# Reading a nanobody interface, one substitution at a time

Our target is a DUF3617 family protein from a Verrucomicrobiota bacterium: MNLNPGYIWKRGWAVLVLCMLALGSASARAGDFKFEAQLVWATDDEKSPDNKHKPVDEETRKVFENLPLKWKHFFEVKRETSTVSKGGSKKMAMSERCSIEIRHIEGQKFEVTLFGSKDKVCSKQTQTLEKGKSLVVGGNAPNKTAWLVVLKRIE

Our starting binder is a 123-residue nanobody: QVQLVESGGGLVQAGGSLRLSCAASGRTFGISMTAWFRQAPGKEREFVAAVHSSGSTNYADSVKGRFTISRDNAKNTVFLQMNSLKPEDTAVYYCAAIRYRQTPNFITIEIYWGQGTQVTVSS

The predicted pose of the binder on its target:
Amino acid sequence: MNLNPGYIWKRGWAVLVLCMLALGSASARAGDFKFEAQLVWATDDEKSPDNKHKPVDEETRKVFENLPLKWKHFFEVKRETSTVSKGGSKKMAMSERCSIEIRHIEGQKFEVTLFGSKDKVCSKQTQTLEKGKSLVVGGNAPNKTAWLVVLKRIE
Amino acid sequence: QVQLVESGGGLVQAGGSLRLSCAASGRTFGISMTAWFRQAPGKEREFVAAVHSSGSTNYADSVKGRFTISRDNAKNTVFLQMNSLKPEDTAVYYCAAIRYRQTPNFITIEIYWGQGTQVTVSS
């Protein structure tokens, strides 16, 4: 079962819209934390295999281009927003083979866990995530590519 | 973990100069790069300049030759000297500090933003 982000996402956007509408009545509580997660495909190819994928935004692209990363091009595959309660946790399935979980520990401190295929833990780390801070986690994939999750605390 | 405070913005006439400062505090060791971005009203935030821990620099084409980024390691401060300012340089300027770590199995990038400082260039 080979992961090909392009073919998965052509039909998934309609389902995601419906799921978000079904979940959209939930209100954030005072003291809840809001996160945005972006699944990013990193590659040396100038174009995504799926021509509907968009390059990452200018801010993100310039941060990546100015670091000694192995890849030259970055494409946004999926974007999802979620809320984490105080003392709670939330796991976001970014693809069939990539999930990210955010667990609130105390204050602005969170445990961030990156899962690969079959929920294998690829990375677990504790980070202080203030409003506006971004954290990127990810790992190598076949053919000199990588999956990155750009996690930003927005509230 | 890392707090950034920008200063030095203000109002200046076209052709003038300003010097922006980005002071970093907290856990500042291991910062790989500090960069300036700017955002004009109605536009996306755009890259201006970066300085790496190695000392190497990079600039957006629109500011090359006019802007200079530099670092004072003793004060944990990065500067942006802006000369020959034009009205199109008007924007909120944001400082970003980046800590980068890679192992054979995974990569982590921490991105810290300042609150921004307004630069206004009048004609």

We number each chain sequentially, without an antibody numbering scheme. Every structure is a model, and every statement about binding comes from a computed assessment of the interface, not a measurement.

Let's look at the site. The target offers a helical stretch from E58 to N66, a loop carrying L67, P68, L69 and W71, and strands between S123 and N140. The nanobody's framework and CDR2 meet the helix, while CDR3 reaches the loop and makes backbone hydrogen bonds along the target strand containing S134, V136 and G138.

Each mutant carries one substitution in the template, our name for the best design so far.

## 1. A50→K

Looking at A50→K in CDR2, the predicted binding verdict is strongly unfavorable. Alanine only grazes the target's N66, and lysine adds no useful contact. Meanwhile, hydrogen bonds disappear between binder N58 and target N66, and between binder T108 and target Q125. A long, charged side chain probably fits poorly here and disturbs the interface. We keep alanine.

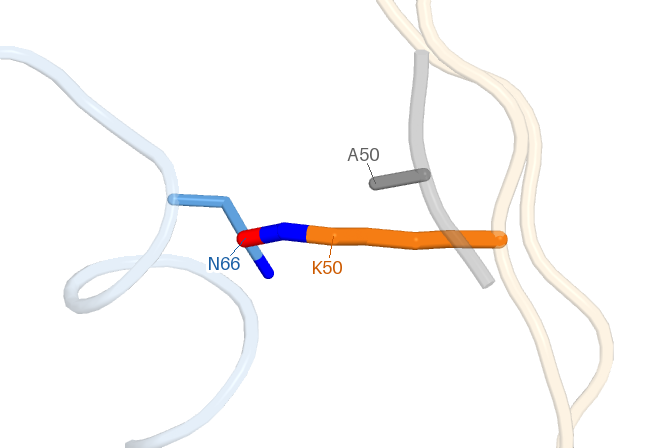
A50→K beside target N66, with the old side chain in gray, the new one in orange and the target in blue. The close-ups each come from a single predicted structure, whose polar contacts are dashed; the description keeps to bonds found in a majority of the models.

## 2. I107→T

Versus the template, I107→T in CDR3 is predicted to bind worse. Both residues make a backbone hydrogen bond with target G138, but only isoleucine also packs against it. Glycine leaves the strand surface exposed, and the smaller, more polar threonine seems to cover it less well. Isoleucine stays.

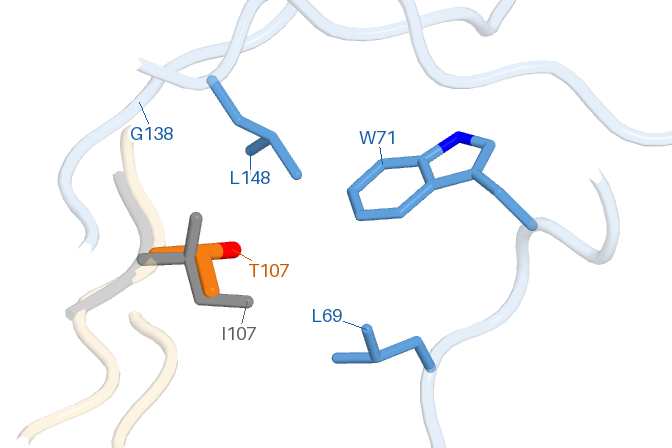
I107→T with target L69, W71, G138 and L148.

## 3. N58→E

Carrying N58→E in CDR2, the modelled complex appears far less stable than the template. Glutamate preserves asparagine's hydrogen bond to target N66 and adds a salt bridge to K62, but it also approaches the target's negative E65. Contacts shift elsewhere, with binder F37 and F47 losing some helix packing while H52 and I98 gain interactions. Repulsion and rearrangement may outweigh the salt bridge, so we keep asparagine.

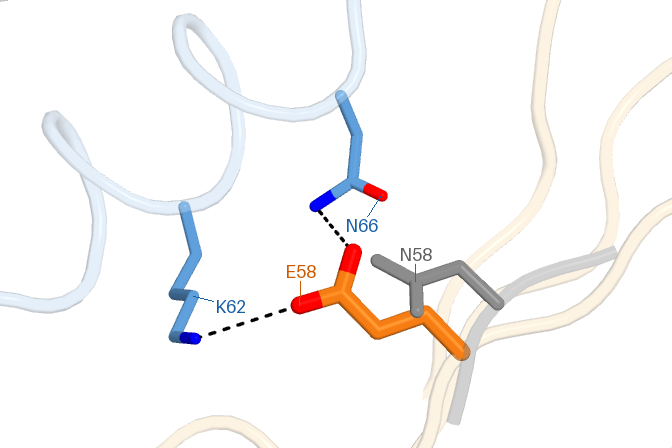
N58→E with target K62 and N66.

## 4. I109→L

For I109→L in CDR3, the computed verdict is unfavorable. Isoleucine nestles among target F64, L67, L69 and V136. Leucine keeps the backbone bond to V136 but loses L69. Binder M33 picks up target L67, yet F37 and I111 lose their packing on target V63, and binder R45 loses its salt bridge to target E59. These side chains are isomers, so shape probably matters. We retain isoleucine.

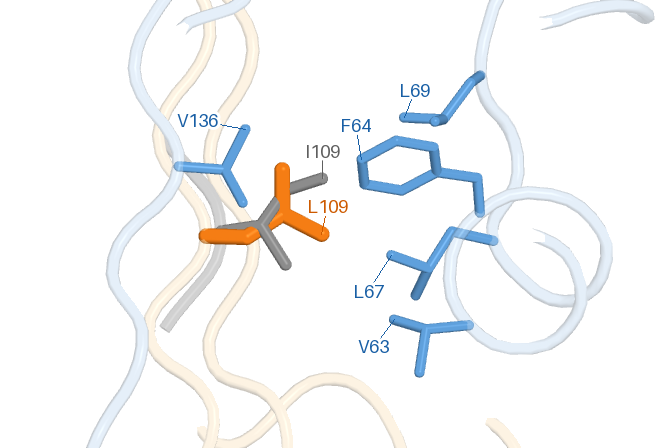
I109→L among target V63, F64, L67, L69 and V136.

## 5. Y100→L

Against the template, Y100→L in CDR3 is expected to bind better. Leucine covers the same target residues as tyrosine, L67, P68 and L69, and binder M33 now packs on L67 too. A compact aliphatic side chain may settle more comfortably against this nonpolar loop. This mutant becomes the template.

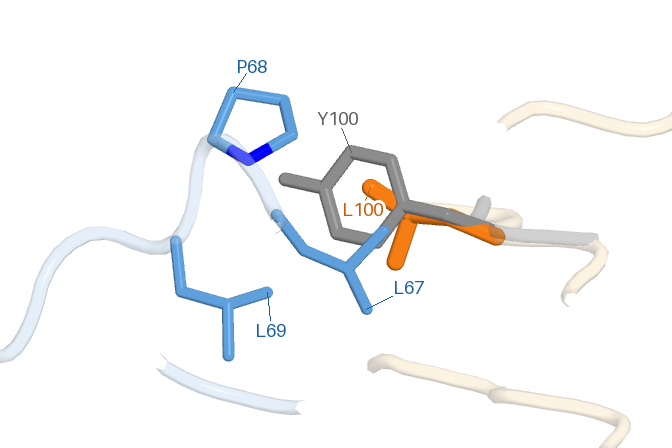
Y100→L against target L67, P68 and L69.

## 6. N58→Y

With N58→Y, the predicted complex looks less stable than the template. Asparagine's hydrogen bond to target N66 gives way to a glancing contact. The bulky ring apparently finds no useful packing beside the helix, and we leave it behind.

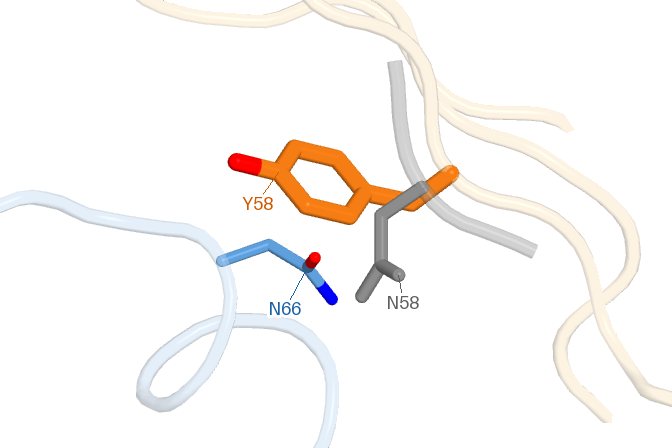
N58→Y beside target N66.

## 7. N58→V

Looking at N58→V, the predicted verdict is neutral. Valine also gives up the hydrogen bond and merely brushes target N66, and binder F47 loses its packing there. So that bond seems dispensable: glutamate keeps it and fares badly, while valine does without it. A modest, uncharged side chain may be what counts. The template is unchanged.

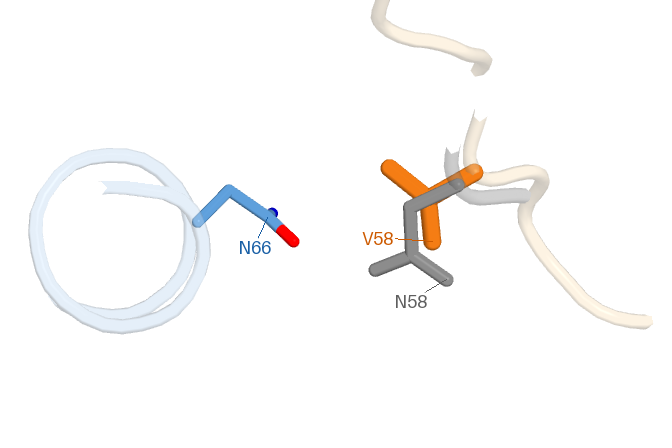
N58→V beside target N66.

## 8. I109→S

Versus the template, I109→S is predicted to bind far worse. Isoleucine packs on target F64, L67 and V136, but the serine mutant yields no reliable binding arrangement, so we cannot describe its contacts. Presumably a small polar residue leaves this hydrophobic pocket unfilled. Isoleucine remains.

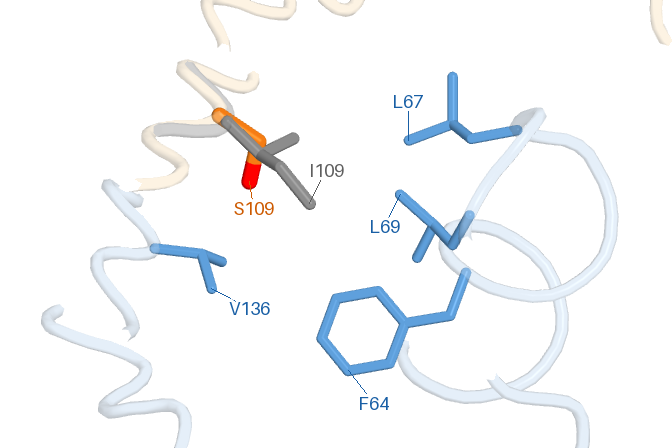
I109→S, laid onto the template's pose, with target F64, L67, L69 and V136.

## 9. F106→L

Carrying F106→L in CDR3, the modelled complex appears more stable than the template. Phenylalanine packs on target S123, whereas leucine reaches both S123 and C122. Its branched shape may fit this strand surface better than a flat ring, although the contact change is small. We carry L106 forward alongside L100.

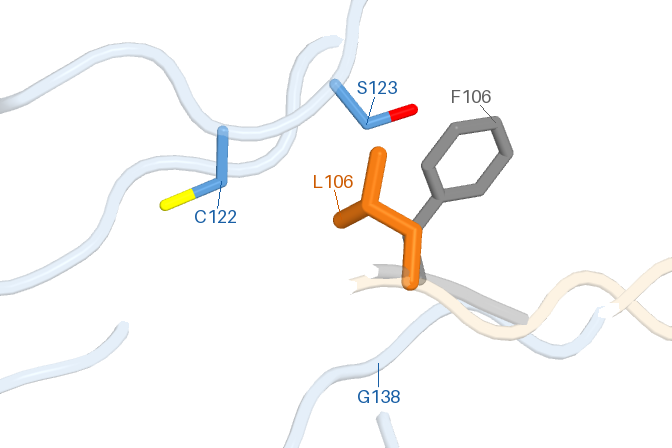
F106→L with target C122, S123 and G138.

## 10. A50→N

For A50→N, the computed binding verdict is unfavorable. Where alanine scarcely reaches target N66, asparagine packs against it and forms a hydrogen bond. But binder F47 loses its own packing on N66, and F37 loses target V63. As with lysine, a larger residue seems to cost other contacts. We stay with alanine.

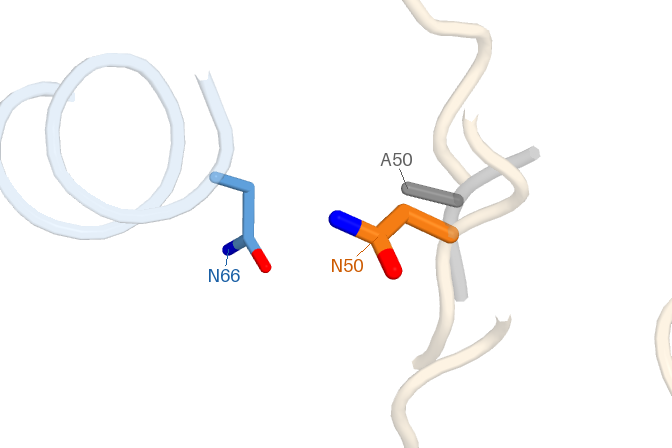
A50→N beside target N66.

## 11. I109→V

Compared with the template, I109→V is expected to bind worse. Valine keeps the packing on target L67 and V136 and the backbone bond, but no longer reaches F64. Taken with leucine and serine, this suggests that the pocket favors both isoleucine's length and its branching. We keep it.

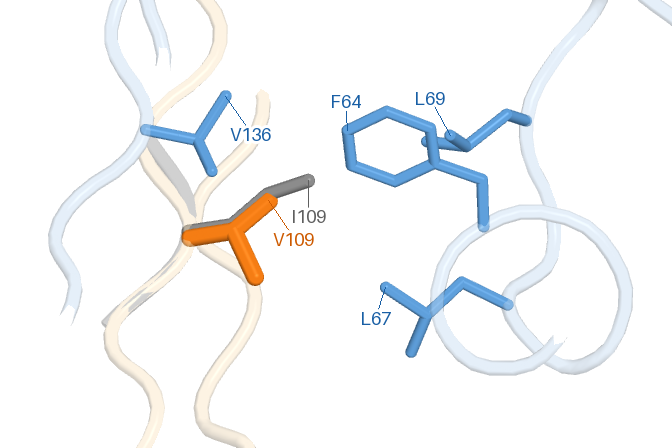
I109→V among target F64, L67, L69 and V136.

## 12. P104→I

With P104→I in CDR3, the predicted complex appears about as stable as the template. Both residues hydrogen-bond to target N140 through their backbone, which probably explains why the side chain makes little difference. Proline stays.

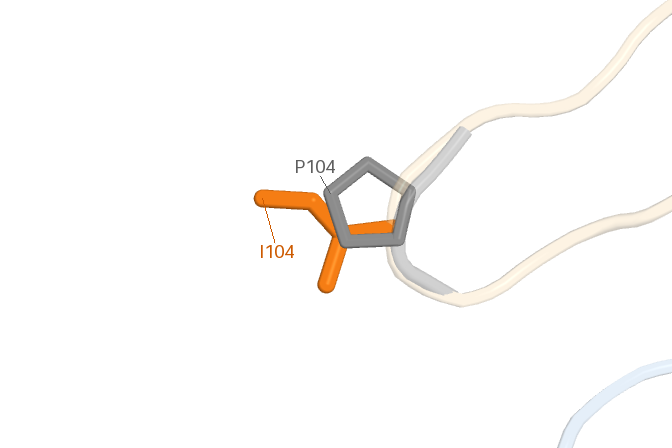
P104→I, with no target residue close enough to be drawn.

## 13. I107→S

Looking at I107→S, the predicted verdict is strongly unfavorable. Serine loses both the packing and the backbone bond at target G138, only skimming that residue, W71, V136 and V137. Binder I109 regains target L69, but T108 loses its hydrogen bond to target Q125. Together with threonine, this suggests that nonpolar bulk helps hold CDR3 against the strand. The template stands.

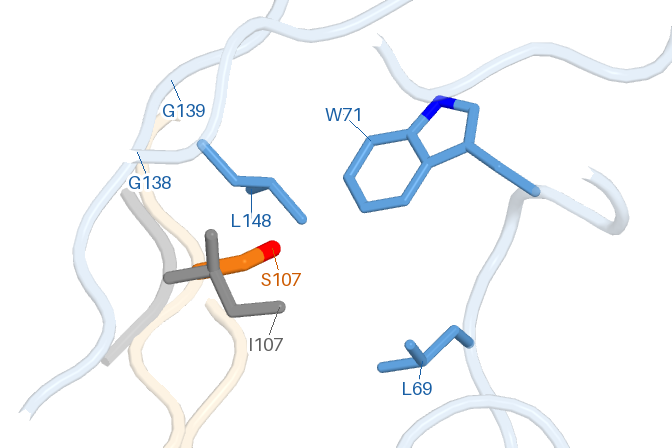
I107→S with target L69, W71, G138, G139 and L148.

## 14. L100→I

Versus the template, L100→I is predicted to bind far worse. Leucine spans target L67, P68 and L69, while isoleucine holds only L67. Binder I111 also loses target V63, and Y112 loses its hydrogen bond to target K133. Tyrosine and leucine both branch farther from the backbone than isoleucine, which may let them cover the loop. We keep leucine.

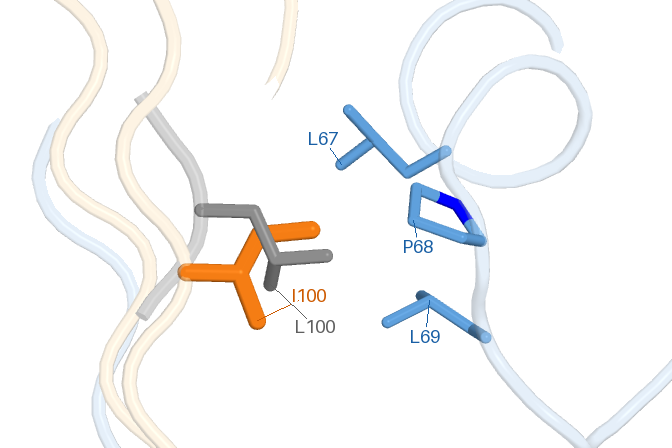
L100→I against target L67, P68 and L69.

## 15. E110→M

Carrying E110→M in CDR3, the modelled complex appears less stable than the template. Glutamate packs on target Q127 and hydrogen-bonds to it. Methionine loses that bond while spreading across Q127, L129, K133 and L135. The broader contact apparently cannot replace a polar, negative group near the target's glutamine and lysine. Glutamate stays.

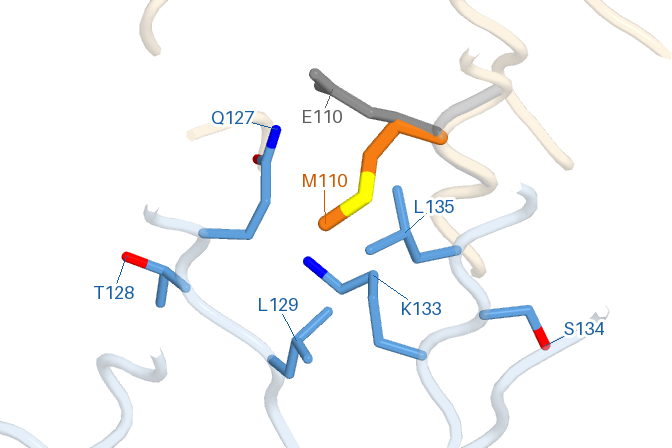
E110→M with target Q127, T128, L129, K133, S134 and L135.

## 16. Y112→E

For Y112→E in CDR3, the predicted binding verdict is favorable. Tyrosine packs on target K133 and hydrogen-bonds to it; glutamate keeps the packing and forms a salt bridge. Binder E110 also trades its hydrogen bond with target Q127 for packing and a salt bridge with K133. Complementary charge around this lysine plausibly explains the gain, and we adopt the substitution.

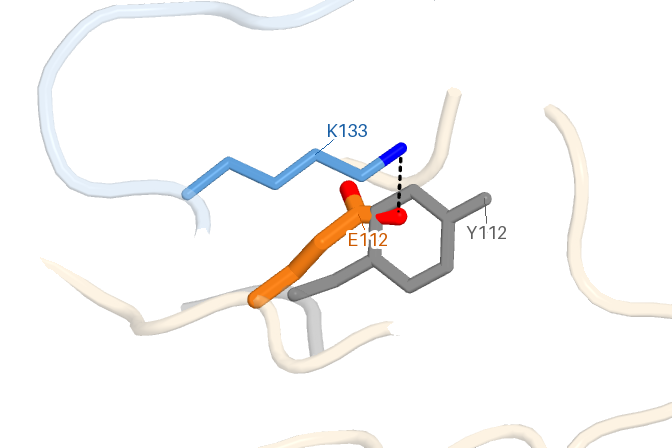
Y112→E beside target K133.

## What this target wants

Our best design combines Y100→L, F106→L and Y112→E: QVQLVESGGGLVQAGGSLRLSCAASGRTFGISMTAWFRQAPGKEREFVAAVHSSGSTNYADSVKGRFTISRDNAKNTVFLQMNSLKPEDTAVYYCAAIRLRQTPNLITIEIEWGQGTQVTVSS

It is predicted to bind far better than the starting nanobody, with a confidently modelled interface.

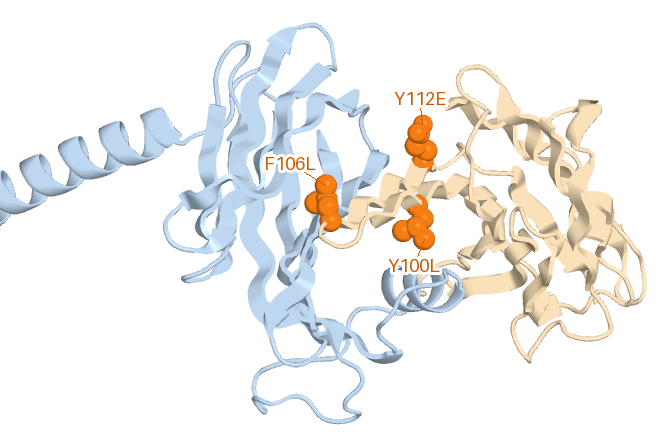
The whole final complex, with the target in pale blue, the binder in pale orange and the side chains that differ from the start as orange spheres.

The predictions favor a CDR3 that pairs with the target strand through the backbones of I107, I109 and I111, supported by well-fitted hydrophobic side chains. They favor isoleucine at binder 107, beside target W71 and G138, and at 109, among target F64, L67 and V136. Leucine is preferred at binder 100, over the target's L67–L69 loop, and at 106, beside target S123. Glutamates at binder 110 and 112 suit target K133, while position 104 accepts proline or isoleucine.

Along the target's helix, where binder F37, F47 and W113 supply packing, the predictions favor alanine at binder 50 and asparagine or valine at 58. They disfavor larger polar residues at 50, glutamate or tyrosine at 58, small polar residues at 107 and 109, and methionine at 110. Even exchanging leucine and isoleucine carries a predicted cost at 100 and 109, where this target appears to want a particular shape as well as hydrophobicity.